The target was the bacterial very short patch repair endonuclease, an enzyme that nicks DNA at T:G mismatches. Its site comprised helices, strands and loops, with several arginines among hydrophobic patches. The binder was a nanobody, numbered here sequentially along its chain. All structures and binding outcomes were computed, and none was measured.

Target sequence: MSRIRSHGNKETEMRLIALFRNAGISGWRRHQALIGKPDFTFRLAHIVVFVDGCFWHACPRCFKPPKTNRTYWRAKIARNIQRDRKVTQALRKAGWRVVRIWSHQLAKPAAVVARLRKAMQS

Starting nanobody: QVQLVESGGGLVQTGGSLRLSCAASGRDPRISVYGWFRQAPGKEREFVSSIDLDFDETFYANSVKGRFTISRDNAKNTVYLQMNSLKAEDTAVYYCAAGDKNIRYPGYPEAYEYWGQGTQVTVSS

Structure prediction before any mutation:
Amino acid sequence: MSRIRSHGNKETEMRLIALFRNAGISGWRRHQALIGKPDFTFRLAHIVVFVDGCFWHACPRCFKPPKTNRTYWRAKIARNIQRDRKVTQALRKAGWRVVRIWSHQLAKPAAVVARLRKAMQS
Amino acid sequence: QVQLVESGGGLVQTGGSLRLSCAASGRDPRISVYGWFRQAPGKEREFVSSIDLDFDETFYANSVKGRFTISRDNAKNTVYLQMNSLKAEDTAVYYCAAGDKNIRYPGYPEAYEYWGQGTQVTVSS
Repeated sequence: MSRIRSHGNKETEMRLIALFRNAGISGWRRHQALIGKPDFTFRLAHIVVFVDGCFWHACPRCFKPPKTNRTYWRAKIARNIQRDRKVTQALRKAGWRVVRIWSHQLAKPAAVVARLRKAMQS
Repeated sequence: QVQLVESGGGLVQTGGSLRLSCAASGRDPRISVYGWFRQAPGKEREFVSSIDLDFDETFYANSVKGRFTISRDNAKNTVYLQMNSLKAEDTAVYYCAAGDKNIRYPGYPEAYEYWGQGTQVTVSS
């Protein structure tokens, strides 16, 4: 079986939901119609959460672009960085706080909770 | 606004060690990721190491794993790069960079908002 799993974000989202429940964190909704389509939204706290798989987001350990297409891959990553900045900037201008978490960071639930609590305290 | 000042560069023989410092001053509450990059003459700036201060999480380029260690001293608001077993290929200007806690591409210079002016490291045989 040579196929790559195409829905790693769904598994990562379920892991974050379990983390929220375990820590008693409530008030979130999934996949609200906001700029950048965040995975979770806390409407009262004005927080949006993106959960990013290390496979797709150029984690230095997890992502190795092919040697033969370095220029192409570098340009693609630069466009993604610019898009991420525009989305984050637009959300912040609309009053939202933005939290981004890599899937491997879910192994440190206390650190995830601390980052969320920091965002809630503004 | 954050200002970054690197220090600790210099001339060292192959196999030697150096410790680079990146002193951060000013405030930007969005900043929690620090990176080290290096640039040799005629080459693109390349990733060396990064640390996410919120998760106390470190990353290393494959070429430096096991030889370099990134660390921080919160009391001094300073990030360090301990460089051991230095090789001629490590010769470069080393830059400290700082980025938003929401940075998704810490291995790429385009992701960082603040940069120091760099410190020269020269490894001779």

The first design carried G107R in CDR3, where the glycine made no lasting contact with the target. It was predicted to bind better than the start and became the current lead. Arg107 hydrogen-bonded to the backbone of target Pro60 and lay against Phe63, which binder Tyr108 now touched too. The long side chain probably helped by reaching a loop that glycine could not.

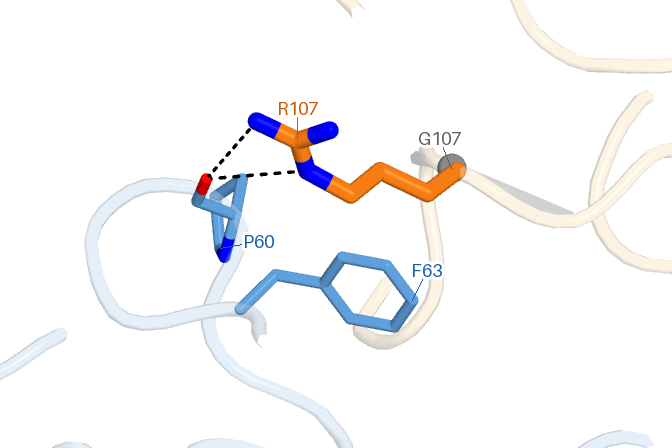
G107R beside target Pro60 and Phe63, with the old residue gray, the new one orange and target residues blue. Only one of the repeated predictions is pictured each time, with dashes for its possible hydrogen bonds; the text counts only contacts that most of the models share.

R107F then replaced that arginine, the partner of target Pro60 and Phe63. This design was expected to be a weaker binder, so Arg107 stayed. The phenylalanine rested on Pro60 but lost both Phe63 and the hydrogen bond, suggesting that bulk could not substitute for a long hydrogen-bond donor.

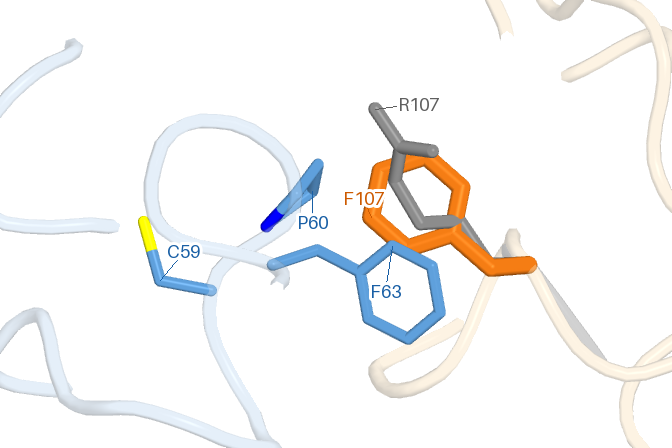
R107F with target Cys59, Pro60 and Phe63.

In CDR2, D56E lengthened an aspartate that only grazed target Lys108. Predicted binding was about the same, and the mutation was dropped. Glutamate engaged the lysine no more closely.

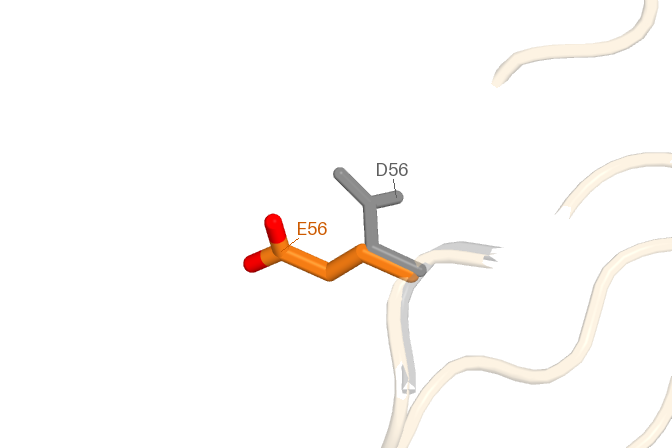
D56E, with no target residue near enough to draw.

R30H changed a CDR1 arginine that pressed against target Arg92, placing two positive charges together. The design was superior by the score and became the current lead. His30 kept the packing and added a hydrogen bond to Arg92, although binder Phe55 lost its backbone hydrogen bond to target Lys108. A mostly neutral ring that could accept a hydrogen bond presumably suited Arg92 better than another cation did.

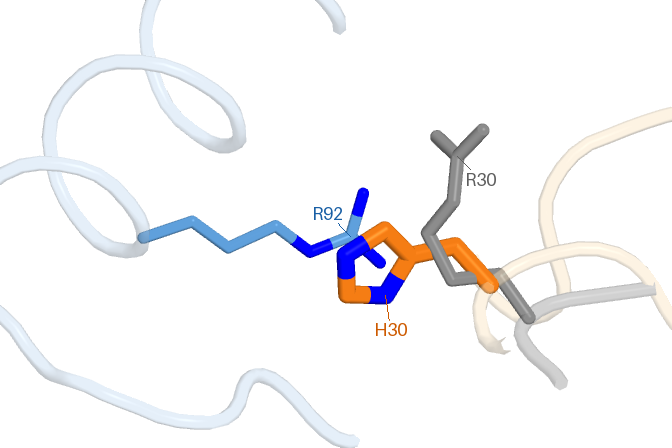
R30H next to target Arg92.

H30L put leucine in place of the histidine that packed and hydrogen-bonded with target Arg92. It was predicted to bind worse and was discarded. Leucine still touched Arg92 but had no polar group to bond with it, a likely cost. Binder Asn102 and Arg107 also lost hydrogen bonds, while Phe55 regained its own.

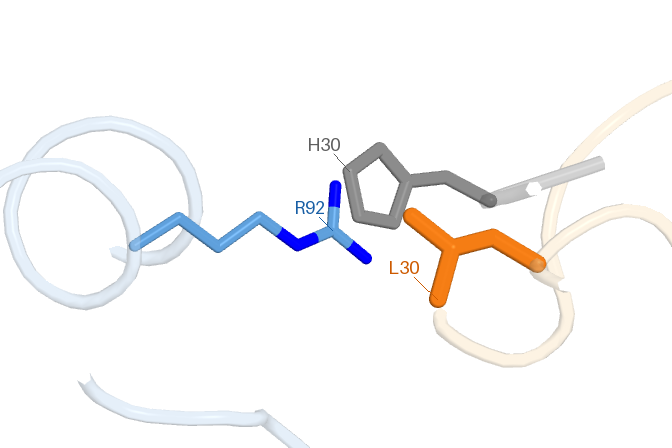
H30L next to target Arg92.

Y108I altered the CDR3 tyrosine lying across target Phe63, Arg74 and Ile77. The design was level with the current lead by the score and was not kept. Isoleucine touched target Ile77 and Ile81 instead, apparently trading one set of packing contacts for a comparable one.

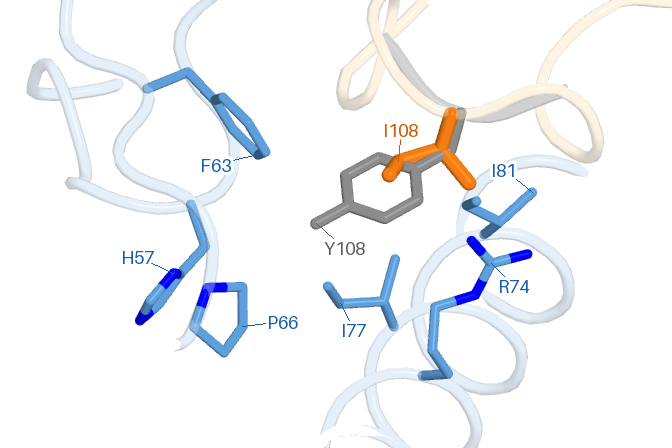
Y108I among target His57, Phe63, Pro66, Arg74, Ile77 and Ile81.

E113Q removed the charge from a CDR3 glutamate that just brushed target Arg85. Expected binding hardly moved, so Glu113 remained. Glutamine was equally peripheral to Arg85.

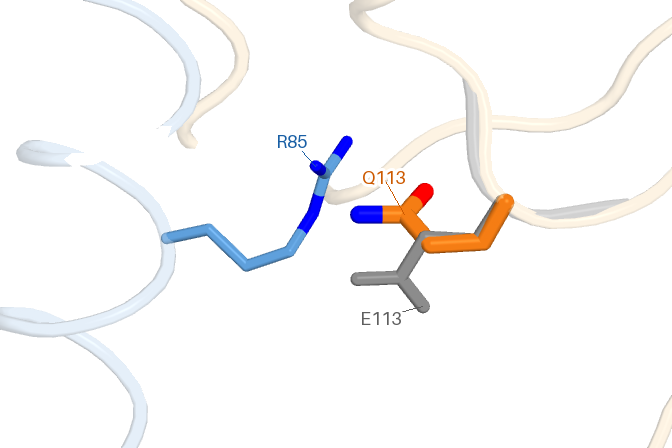
E113Q near target Arg85.

D54Q neutralized a CDR2 aspartate that packed against target Arg115 and formed a salt bridge with it. This design was predicted to bind about as well, and the current lead stood. Glutamine preserved the packing and made a hydrogen bond to Arg115, so the negative charge seemed dispensable.

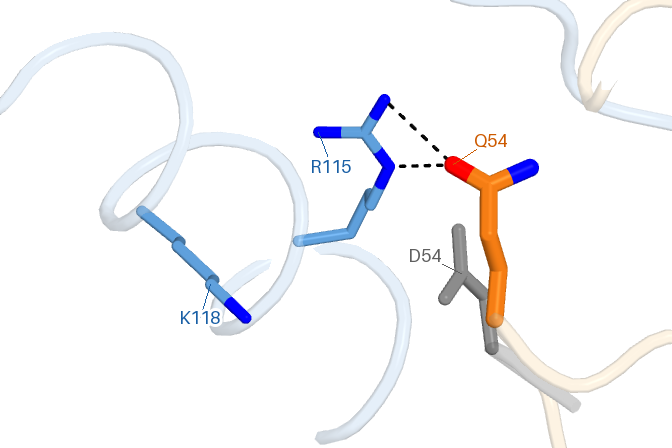
D54Q with target Arg115 and Lys118.

H30G removed the side chain that rested on target Arg92 and hydrogen-bonded to it. The result was inferior by the score, and His30 was retained. Glycine had no stable target contact, which probably explained the decline, though binder Asn102 and Tyr105 each lost a contact as well.

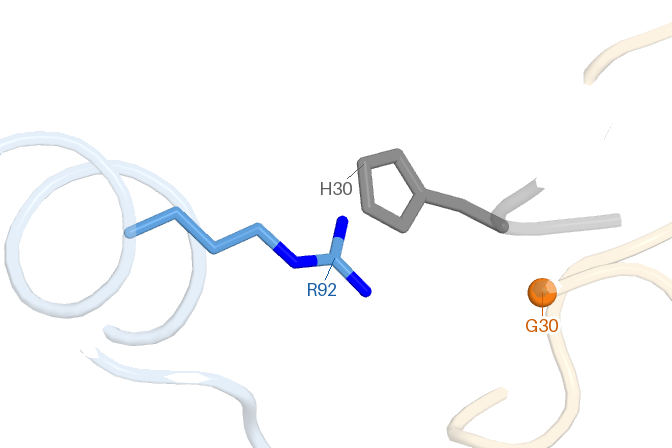
H30G near target Arg92.

H30N exchanged the same histidine, with its two interactions at target Arg92, for an amide. It was expected to be an equally strong binder, give or take, and did not displace the current lead. Asparagine reproduced both the hydrogen bond and the packing, suggesting that these mattered more than the ring itself.

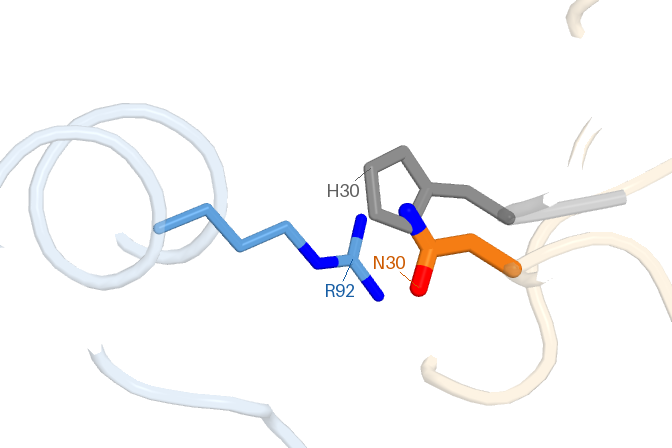
H30N next to target Arg92.

I103L changed a CDR3 isoleucine in only marginal contact with target Arg100 and Trp102. Predicted binding was essentially unchanged, and Ile103 stayed. Leucine made no steady contact. Elsewhere, binder Glu113 gained a salt bridge to target Arg85 and binder Tyr105 lost target His57.

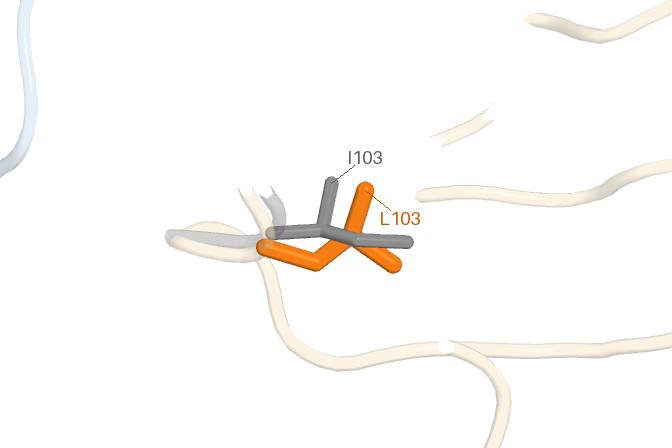
I103L, with no target residue close enough to show.

F59N replaced the CDR2 phenylalanine that sat against target Pro60 and Arg61. By the score the two designs were comparable, and the mutation was set aside. Asparagine touched only Pro60, but binder Tyr105 gained a backbone hydrogen bond with target Ala58 and binder Glu57 packed against target His104, perhaps compensating.

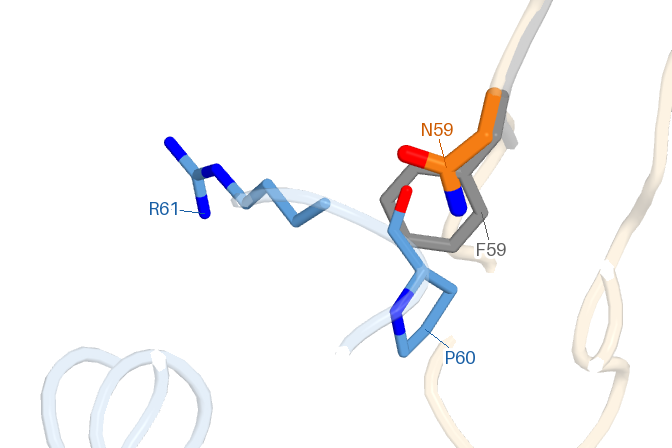
F59N with target Pro60 and Arg61.

R104M mutated a CDR3 arginine that formed salt bridges with target Asp52 and Asp84 and packed against Trp102 and the like-charged Arg100. The design was predicted to bind similarly and was not adopted. Methionine packed against target Asp84, Arg100 and Trp102. Relief from charge repulsion may have offset the loss of both salt bridges.

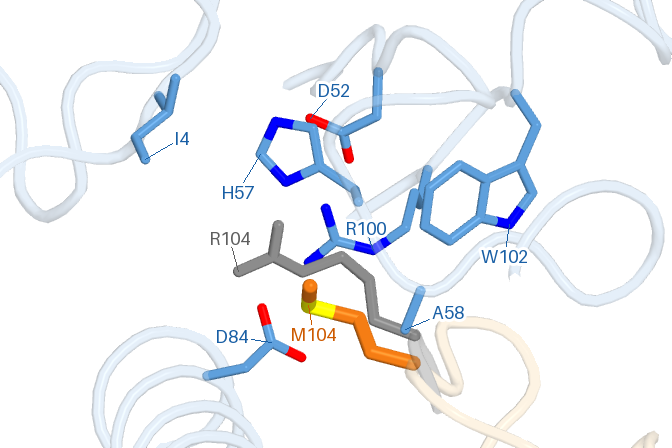
R104M among target Ile4, Asp52, His57, Ala58, Asp84, Arg100 and Trp102.

Y108F took the hydroxyl off the tyrosine that contacted target Phe63, Arg74 and Ile77. No real change in binding was expected, and Tyr108 remained. Phenylalanine kept all those contacts, so the hydroxyl appeared to add little.

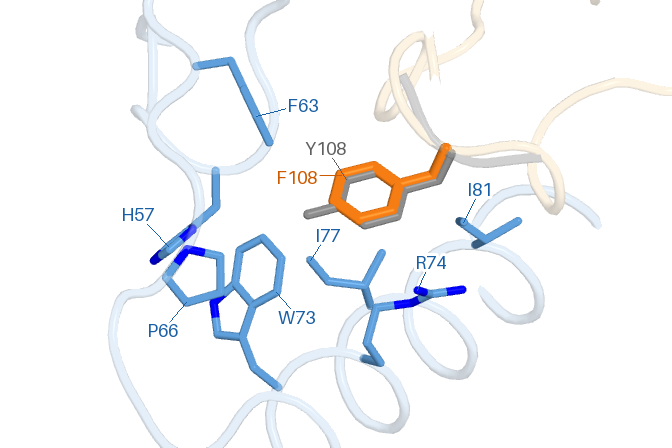
Y108F among target His57, Phe63, Pro66, Trp73, Arg74, Ile77 and Ile81.

D100E added a methylene to the CDR3 aspartate paired with target Arg92 in a salt bridge. This design was expected to be a weaker binder and was rejected. The salt bridge survived, but binder Asn102 left target Val98 and Val99 for Trp102 and Gln105. The longer side chain may have pushed this stretch of CDR3 into a poorer fit.

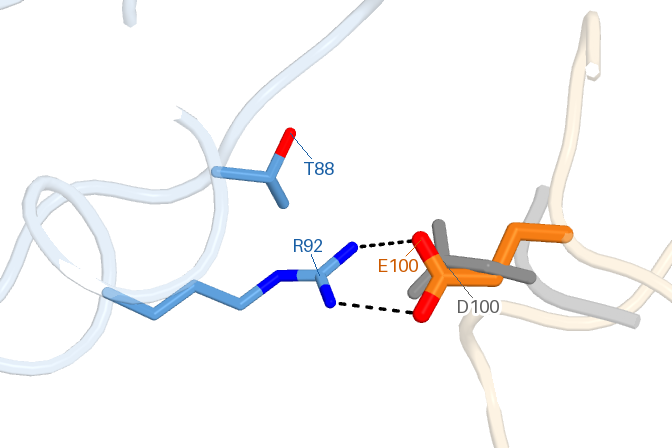
D100E with target Thr88 and Arg92.

H30S substituted a small hydroxyl side chain for the histidine bonded to and packed against target Arg92. Binding was predicted to be worse, so His30 stayed. Serine scarcely reached Arg92, implying that polarity was not enough without length.

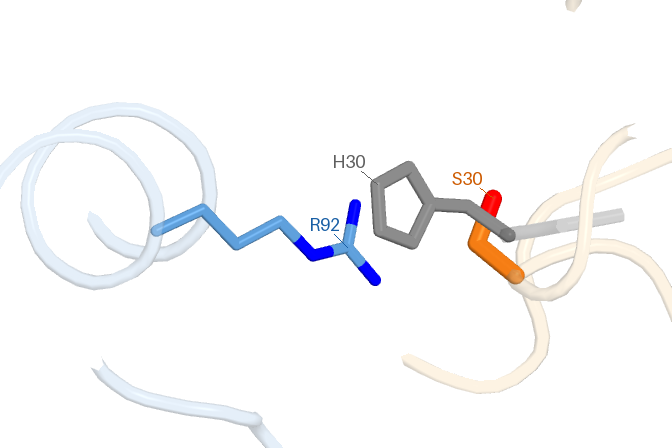
H30S near target Arg92.

K101R changed a CDR3 lysine that lay against target Arg115. The design was superior by the score and became the current lead. Arg101 showed only a close approach to the like-charged Arg115, which did not explain the gain. A rearrangement next door may have contributed: binder Asn102 formed new hydrogen bonds to target Thr88 and Arg100, while giving up Val99 and its bonds to the backbone of Val98 and Arg100.

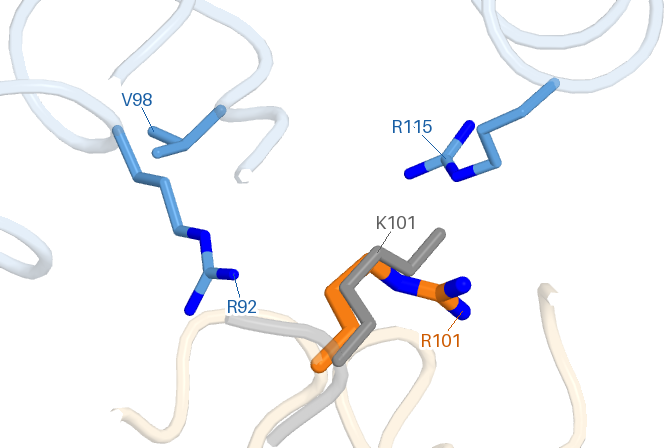
K101R with target Arg92, Val98 and Arg115.

D54R reversed the charge of the aspartate that packed and formed a salt bridge with target Arg115. It was predicted to bind about equally well, and Asp54 was kept. Arg54 still packed against Arg115 despite the like charge, while binder Arg101 shifted from Arg115 to target Trp102. With aspartate, glutamine and arginine all comparable, charge seemed to matter little here.

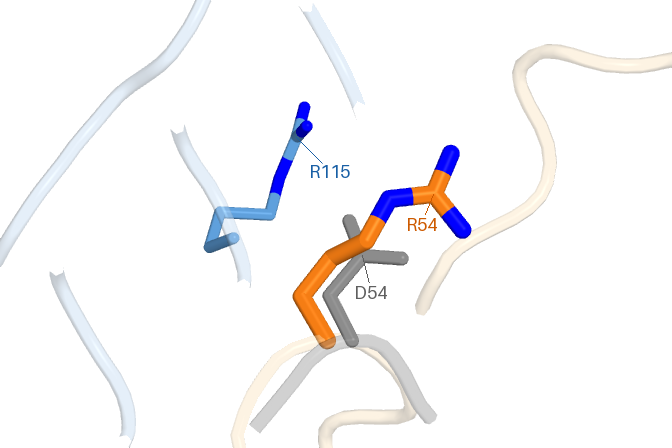
D54R next to target Arg115.

The best design overall carried R30H+K101R+G107R. It was predicted to bind far better than the starting nanobody, and its interface was modelled with confidence.

Final nanobody: QVQLVESGGGLVQTGGSLRLSCAASGRDPHISVYGWFRQAPGKEREFVSSIDLDFDETFYANSVKGRFTISRDNAKNTVYLQMNSLKAEDTAVYYCAAGDRNIRYPRYPEAYEYWGQGTQVTVSS

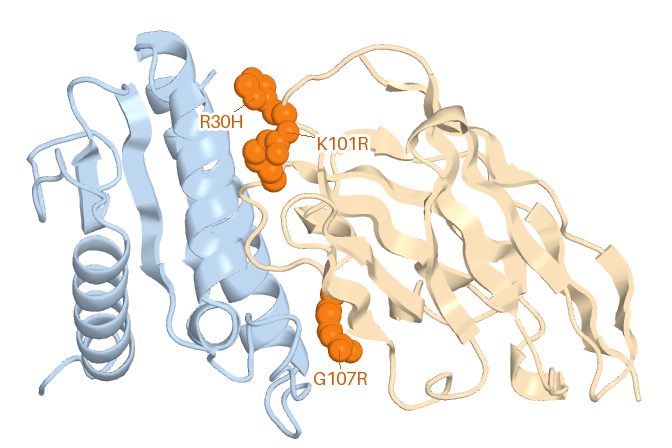
The final complex, with the target pale blue, the binder pale orange and the side chains that differ from the start as orange spheres.

Overall, the predictions favored a neutral side chain at binder position 30 that could both pack against target Arg92 and accept its hydrogen bond, as histidine and asparagine did. They also favored the shorter acid, aspartate, at 100 facing the same arginine, and arginine at 107 to reach the target's Pro60 backbone and Phe63. Arginine was preferred to lysine at 101, for less clear reasons.

Much of the remaining modelled interface came from binder residues that were never mutated, so their preferences stayed untested. Phe55 covered target Ile101, Ala111, Val112 and Arg115, and Tyr105 covered target His57, Ala58, Ile77 and Ile81. Binder Glu57, Asn102 and Glu110 supplied polar contacts. Binder positions 54, 59, 104 and 108 kept some packing and tolerated every replacement tried, while changes at the peripheral positions 56, 103 and 113 made little difference. The predictions argued against arginine, leucine, glycine or serine at 30, glutamate at 100, and glycine or phenylalanine at 107.